Researcher: The target is a response regulator receiver protein from Roseiflexus: MDDSTQSALILTVDVNKRNLALLTQVLHQAGYRTLSAATIAALDQALEEPISLALIDVSGFGADIWQRCQRFHERAIPLLVISARQSAALQQASIAYGARGVLVKPVIIRELLGLIRSLLQ

The starting nanobody is: QVKLEESGGGLVQAGGSLRLSCAASGSDFRRLAMGWFRQAPGKEREFVADIFISGSFTYYADSVKGRFTIYRDNYKNTVYLQMNSLKPEDTAVYYCNAIEKDTNRHYWGQGTQVTVSS

Here is the predicted structure of the unmutated complex.
């Protein structure tokens, strides 16, 4: 039995459906299972699933996205925040809502996959 | 403990169809996210399709999109994989997988052989 017998379910959240499609392809090729949400409503529905890690691009969402980030923290689900801009305010909000990391676009796939692997161990 | 039993595999000509079934027991099926994987000789196990607890979330590997359809019957505690337009490269052992809600434990079936002849 090899390491691929445990294929973690990764939630990806982004208002941009093209970004979701790209991440789905990348994560599937790396051996992960994926679940995608482009709206708050879809994200709330996805919270019923056995998610092991969440990738949330907060760009394009209002303040409501941070309340959802807090739900992942409360459930001890590792959260990575993705953003178009780096700022002290983003960093402070991410820490306040329990993110395990912040990635600024453009996201380097090798680095993303490495971080995901580290957080799932 | 969740137990998964696959069935429906067999030998089929290229262009043909098969339907795989995976019956689950030992837990509330409505709390299981279900999927199919496959492993060809000499290759790593690869993702084929997922259907999640809500049933409205389905995902497919690029290699099977448009040809395979995953669906679940919560009354029968069974997930299905309808495989159409089969190709020789679809030849593999197909494994059912379940992820249990809240525990995130994974369970695997024993697999069912699908062989597609040219």
């Amino acid at each position: 039995m090899d390491d691929s017998t445990q294929s973690a379910l990764i939630l990806t959240v982004d208002v941009n459906k093209r970004n979701l499609a790209l991440l789905t392809q990348v994560l599937h090729q790396a051996g992960y299972r994926t679940l995608s949400a482009a709206t708050i409503a879809a994200l709330d529905q996805a919270l019923e699933e056995p998610i092991s890690l969440a990738l949330i691009d907060v760009s394009g969402f209002g303040a409501d996205i941070w309340q959802r980030c807090q739900r992942f923290h409360e459930r001890a689900i590792p959260l990575l925040v993705i953003s178009a801009r780096q700022s002290a305010a983003l960093q402070q909000a991410s820490i306040a809502y329990g993110a395990r990391g912040v990635l600024v676009k453009p996201v380097i796939i090798r680095e993303l996959l490495g971080l995901i692997r580290s957080l799932l161990q | 403990q969740v137990k998964l039993e696959e069935s429906g595999g067999g030998l089929v000509q290229a262009g043909g169809s098969l339907r795989l079934s995976c019956a689950a027991s030992g837990s509330d099926f409505r709390r299981l996210a279900m999927g199919w994987f496959r492993q060809a000789p000499g290759k790593e196990r690869e993702f084929v399709a997922d259907i999640f607890i809500s049933g409205s979330f389905t995902y497919y590997a690029d290699s099977v999109k448009g040809r395979f359809t995953i669906y679940r019957d919560n009354y029968k505690n069974t997930v299905y994989l309808q495989m159409n337009s089969l190709k020789p490269e679809d030849t593999a052992v197909y494994y059912c997988n379940a992820i249990e809600k809240d525990t995130n434990r994974h369970y695997w079936g024993q697999g069912t052989q699908v062989t597609v002849s040219s």

Modeller: Every structure, gain, loss and neutral effect here is computed rather than measured.

Researcher: Numbering sequentially along the binder, would Y to L at position 59 and N to V at 104 make the complex more or less stable?

Modeller: Far less stable, by prediction. Binder Y59 and N104 lie against target L35 and P50 and hydrogen-bond to its backbone. Neither new side chain can form those bonds, but without a reliable pose the cause is uncertain.

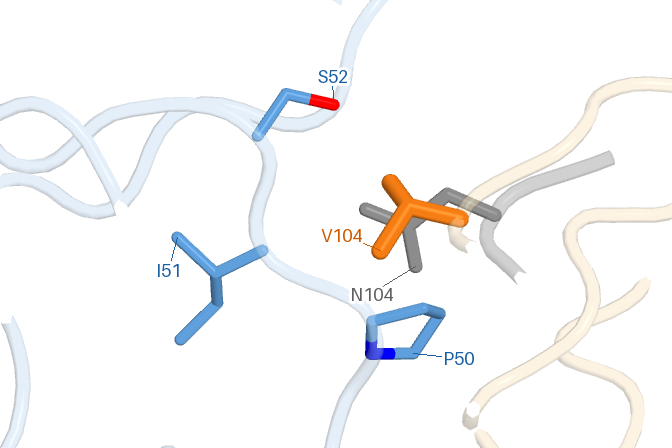
N to V at 104, old side chain gray and new orange, with target P50, I51 and S52 in blue. Each close-up shows one of several predicted models, with close polar atoms joined by dashes; some don't hold up in repeat predictions, and the text doesn't count them.

Researcher: Do S to D at position 54 and N to L at 104 leave affinity intact?

Modeller: No, predicted affinity drops. Aspartate keeps the backbone bond to target E49 but loses contact with Q45, and may be repelled by that glutamate. Leucine still meets target P50 but cannot hydrogen-bond to I51. Either mutation could be responsible.

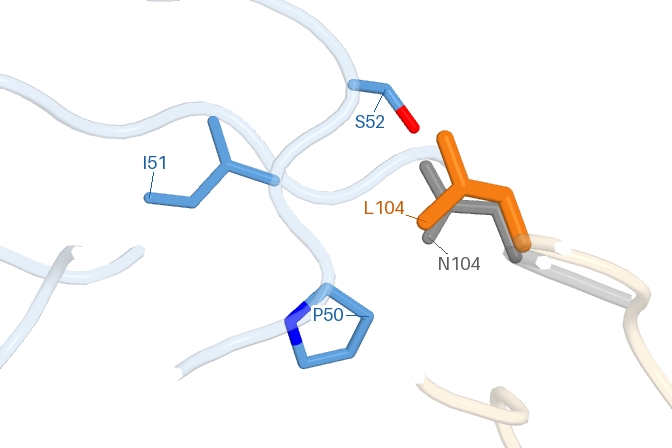
N to L at 104, with target P50, I51 and S52.

Researcher: What's the likely effect of A to I at position 33 and F to K at 57?

Modeller: Likely a gain in binding, making this the baseline. Isoleucine offers target P50 a larger hydrophobic group, while lysine gives up the ring's contacts with target L35, Q45 and A46. The pose shifts: binder I53 and S54 release target E49, and binder F47 and N97 gain hydrogen bonds to target H28 and S7.

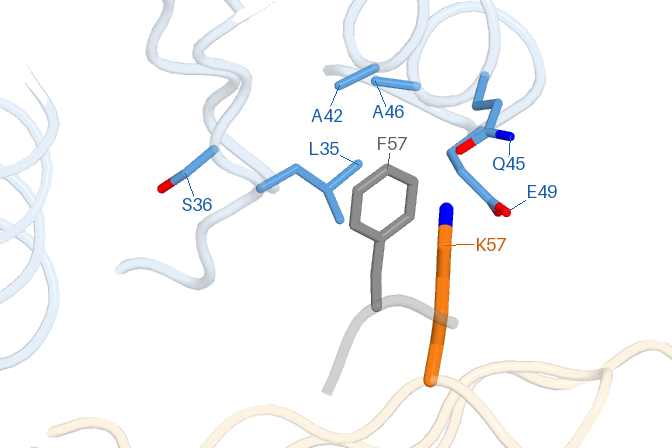
F to K at 57, with target L35, Q45 and A46.

Researcher: Will H to N at position 106 let the binder engage more strongly?

Modeller: No, far less strongly in the prediction. Asparagine preserves a hydrogen bond to target S7 but loses the ring's packing against S4 and S7, suggesting that the bond alone is insufficient.

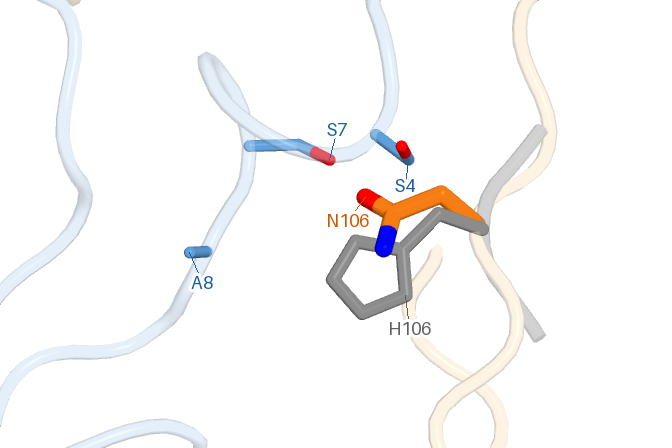
H to N at 106, with target S4, S7 and A8.

Researcher: With F to T at position 52, would the complex be more or less stable?

Modeller: Much less stable, as modelled. Phenylalanine spans target L9, L35 and E49, whereas threonine reaches only E49. It is probably too small and polar to cover the two leucines.

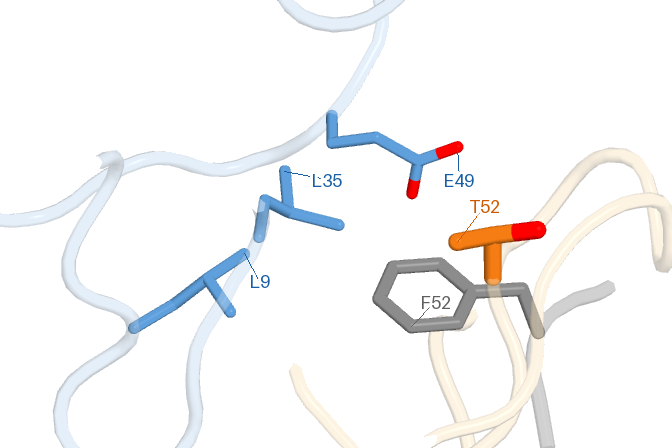
F to T at 52, with target L9, L35 and E49.

Researcher: Does affinity survive I to R at position 33 and M to A at 34?

Modeller: No, computed affinity falls. The new arginine keeps target P50, adds L9 and forms a salt bridge with E49, but approaches the target's own R33. Repulsion may offset those gains. Binder position 34 only grazes the target either way.

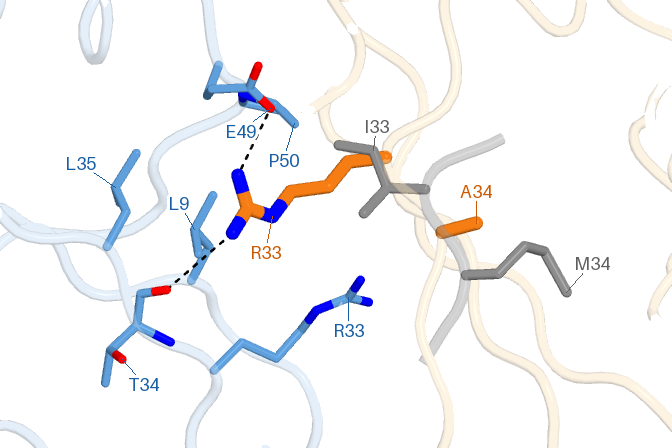
I to R at 33 and M to A at 34, with target L9, R33, E49 and P50.

Researcher: What should we expect from D to W at position 50 and H to L at 106?

Modeller: Likely a large loss in binding, with no dependable pose. Tryptophan cannot replace aspartate's salt bridge to target R33, and leucine's side chain cannot hydrogen-bond to target S7. Both losses may matter.

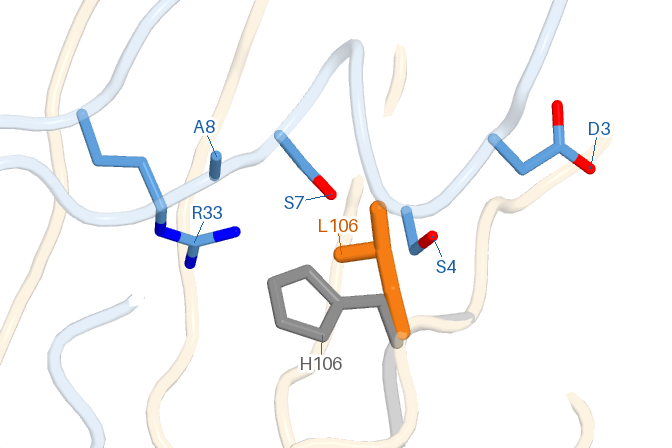
H to L at 106, overlaid on the baseline pose, with target S4 and S7.

Researcher: Will N to H at position 97 strengthen binding?

Modeller: No, predicted binding is far weaker, and the binder's placement becomes uncertain. Asparagine hydrogen-bonds to both target S7 and R33, an arrangement that a bulkier ring may not fit.

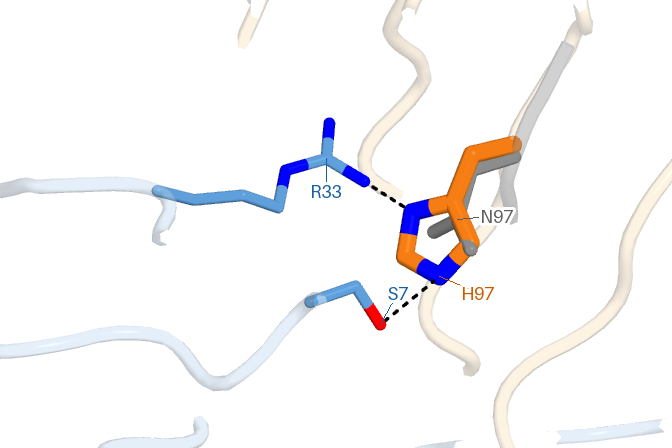
N to H at 97, with target S7 and R33.

Researcher: Would D to Y at position 50 and F to Q at 52 raise or lower the complex's stability?

Modeller: Modelled stability falls sharply, and no clear pose emerges. The design removes both the charge paired with target R33 and the ring covering target L9 and L35, either a plausible cause.

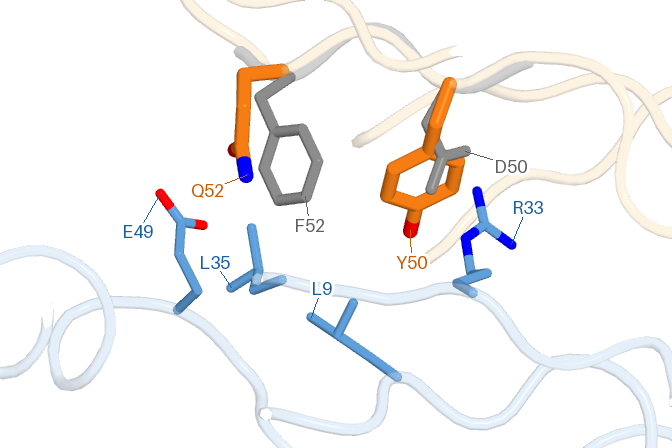
D to Y at 50 and F to Q at 52, overlaid on the baseline pose, with target L9, R33 and L35.

Researcher: Do I to A at position 33 and H to N at 106 preserve affinity?

Modeller: No, predicted affinity drops. Alanine still meets target P50, but asparagine loses target S4 and only brushes S7. The contacts don't explain why this pair costs less than the asparagine mutation alone.

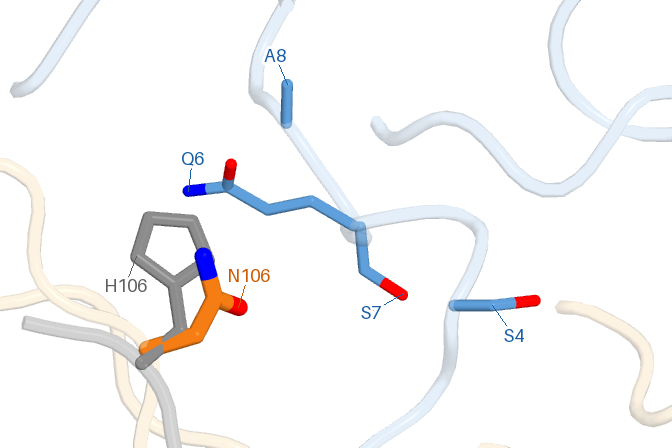
H to N at 106, with target S4, Q6 and S7.

Researcher: What's the likely effect of M to I at position 34 and R to K at 105?

Modeller: Likely stronger binding, and both join the baseline. Position 34 still only skims target R33, and 105 has no lasting contact, so the benefit may be indirect, perhaps through loop shape. Binder Y59 regains its bond to the backbone of target S36.

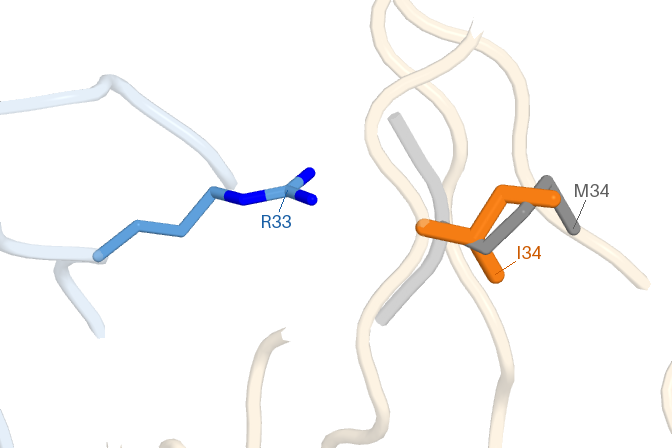
M to I at 34, with target R33.

Researcher: Will D to Q at position 50 let the binder hold more tightly?

Modeller: No, it is expected to hold far less tightly, with no trustworthy pose. Glutamine is polar but neutral, so this single mutation points to the importance of aspartate's salt bridge with target R33.

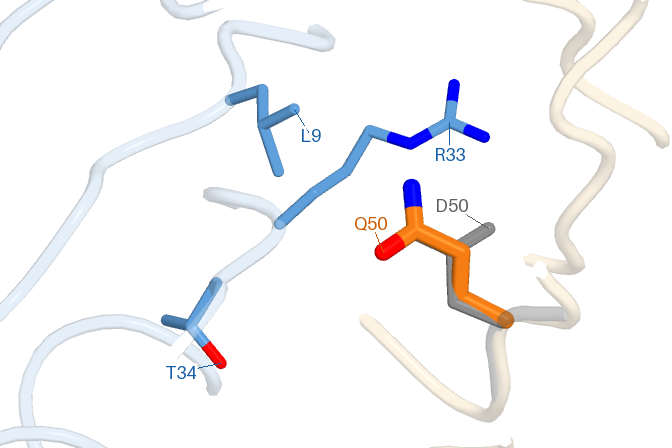
D to Q at 50, overlaid on the baseline pose, with target L9, R33 and T34.

Researcher: If I to S at position 99 went in, would the complex be more or less stable?

Modeller: Far less stable, by prediction, with the pose unresolved. Isoleucine rests against target R33 and P50, and small, polar serine probably cannot fill that space.

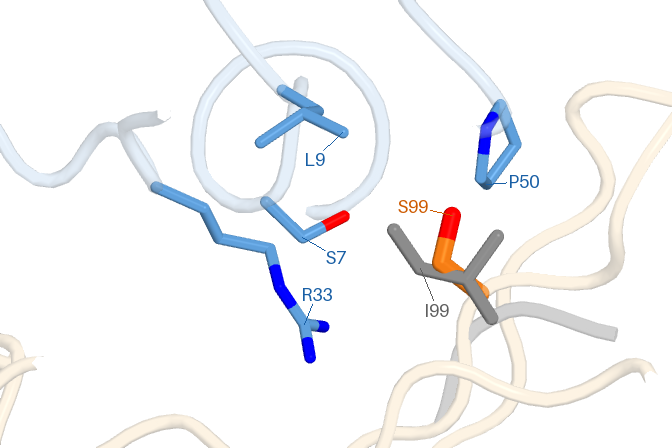
I to S at 99, with target R33 and P50.

Researcher: Do I to L at position 33 and Y to R at 59 leave affinity intact?

Modeller: No, computed affinity drops steeply. Leucine retains target P50 but loses a backbone bond to target R33, so side-chain branching may matter. The new arginine barely reaches target T34 and S36, giving up tyrosine's hydrogen bond and its packing against L35.

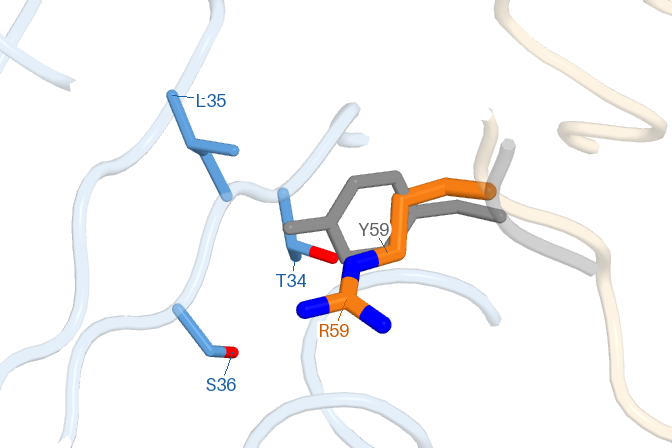
Y to R at 59, with target T34, L35 and S36.

Researcher: What's likely from reverting I to A at position 33 and K to F at 57?

Modeller: Likely a large loss in binding. Phenylalanine recovers target L35 and Q45, and binder I53 and S54 bond to target E49 again. However, alanine loses the backbone bond to target R33, and binder N97 releases target S7. The restored contacts apparently don't compensate.

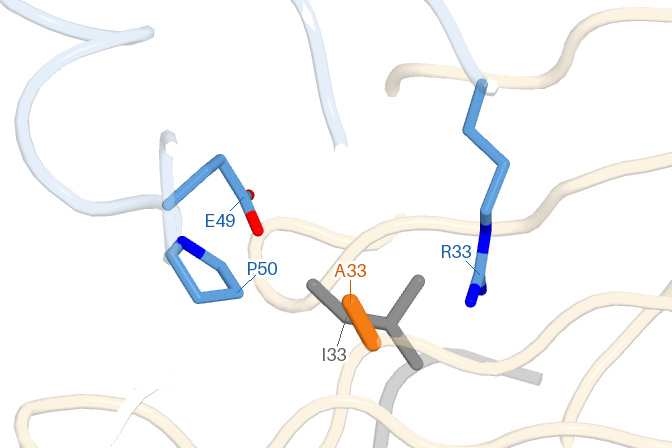
I to A at 33, with target R33, E49 and P50.

Researcher: Will K to H at position 101 and N to F at 104 let the binder engage more strongly?

Modeller: No, about as strongly in the prediction, so the baseline stays. Histidine keeps lysine's bond to the backbone of target E48, and both new rings lie against target P50, which asparagine already contacts.

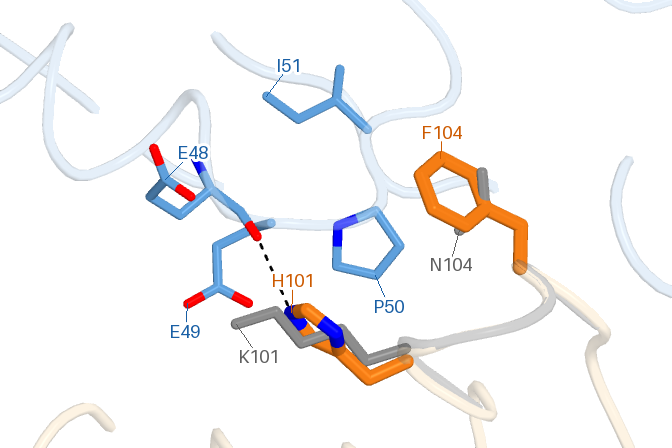
K to H at 101 and N to F at 104, with target E48 and P50.

Researcher: Would Y to P at position 59 make the complex more or less stable?

Modeller: More stable, as modelled, and proline enters the baseline. It loses tyrosine's contacts with target L35 and S36 and scarcely touches T34. Elsewhere, binder E46 meets target Q29 and binder K101 regains a salt bridge with target E49. Proline's rigid backbone may favor that arrangement.

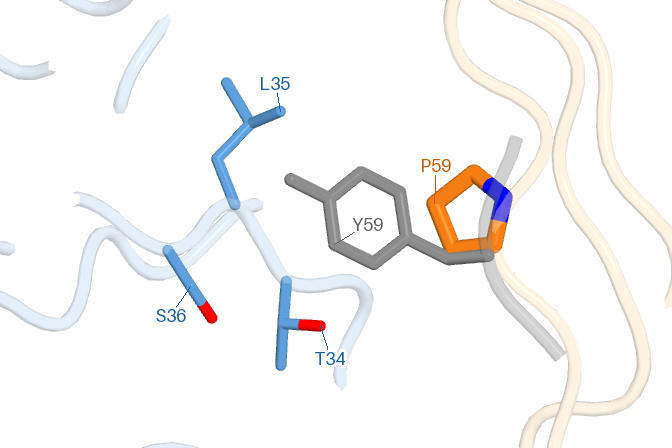
Y to P at 59, with target T34, L35 and S36.

Researcher: Is affinity intact after I to V at position 33 and D to L at 50?

Modeller: No, predicted affinity falls heavily, without a credible pose. Valine shortens the side chain facing target P50, and leucine removes the charge facing target R33. The latter fits the other losses at binder position 50, though it isn't isolated here.

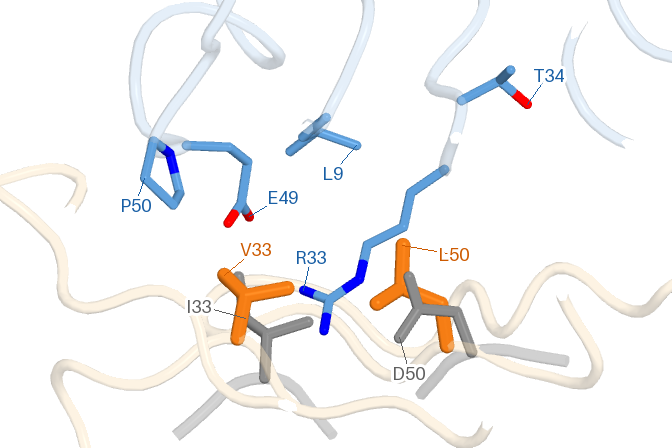
I to V at 33 and D to L at 50, with target R33 and P50.

Researcher: What's the likely effect of I to M at position 33 and P to L at 59?

Modeller: Likely much weaker binding. Methionine adds contact with target L9, and leucine settles against target H28 and T34. Yet hydrogen bonds from binder positions 33, 47 and 97 to target R33, H28 and S7 disappear, suggesting that the extra packing displaces the binder.

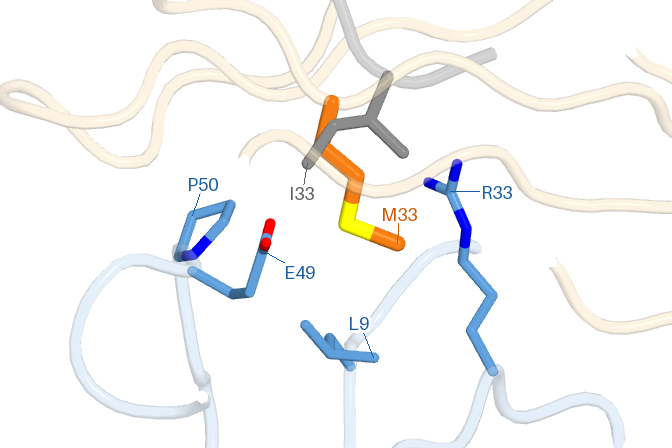
I to M at 33, with target L9, R33 and P50.

Researcher: Which design is best overall?

Modeller: The one carrying I33, I34, K57, P59 and K105, predicted to be far better than the start, with a confidently modelled interface: QVKLEESGGGLVQAGGSLRLSCAASGSDFRRLIIGWFRQAPGKEREFVADIFISGSKTPYADSVKGRFTIYRDNYKNTVYLQMNSLKPEDTAVYYCNAIEKDTNKHYWGQGTQVTVSS

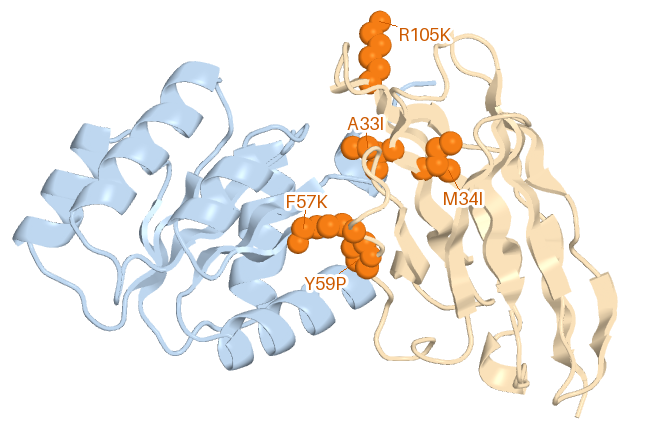
The final complex, target pale blue and binder pale orange, with side chains that differ from the start as orange spheres.

Researcher: What does this target want from a binder?

Modeller: The predictions favor surrounding target R33 with the binder's acidic D50, compact, hydrogen-bonding N97, hydrophobic I99 and aromatic F37 and F47. They also favor a hydrophobic ring at binder position 52 over target L9 and L35, and a ring that both packs and hydrogen-bonds at 106, joining binder W108 against target S7. Isoleucine at 33 appears to suit target P50, though it is never changed alone. Binder positions 101 and 104, facing target E48 to P50, tolerate rings as a pair, and proline beats tyrosine at 59.

They argue against neutralizing binder position 50, enlarging 97, or putting small polar residues at 52, 99 or 106. Avoid judging by added contacts alone: every design that restores the bond from binder I53 to target E49 fares worse than its baseline.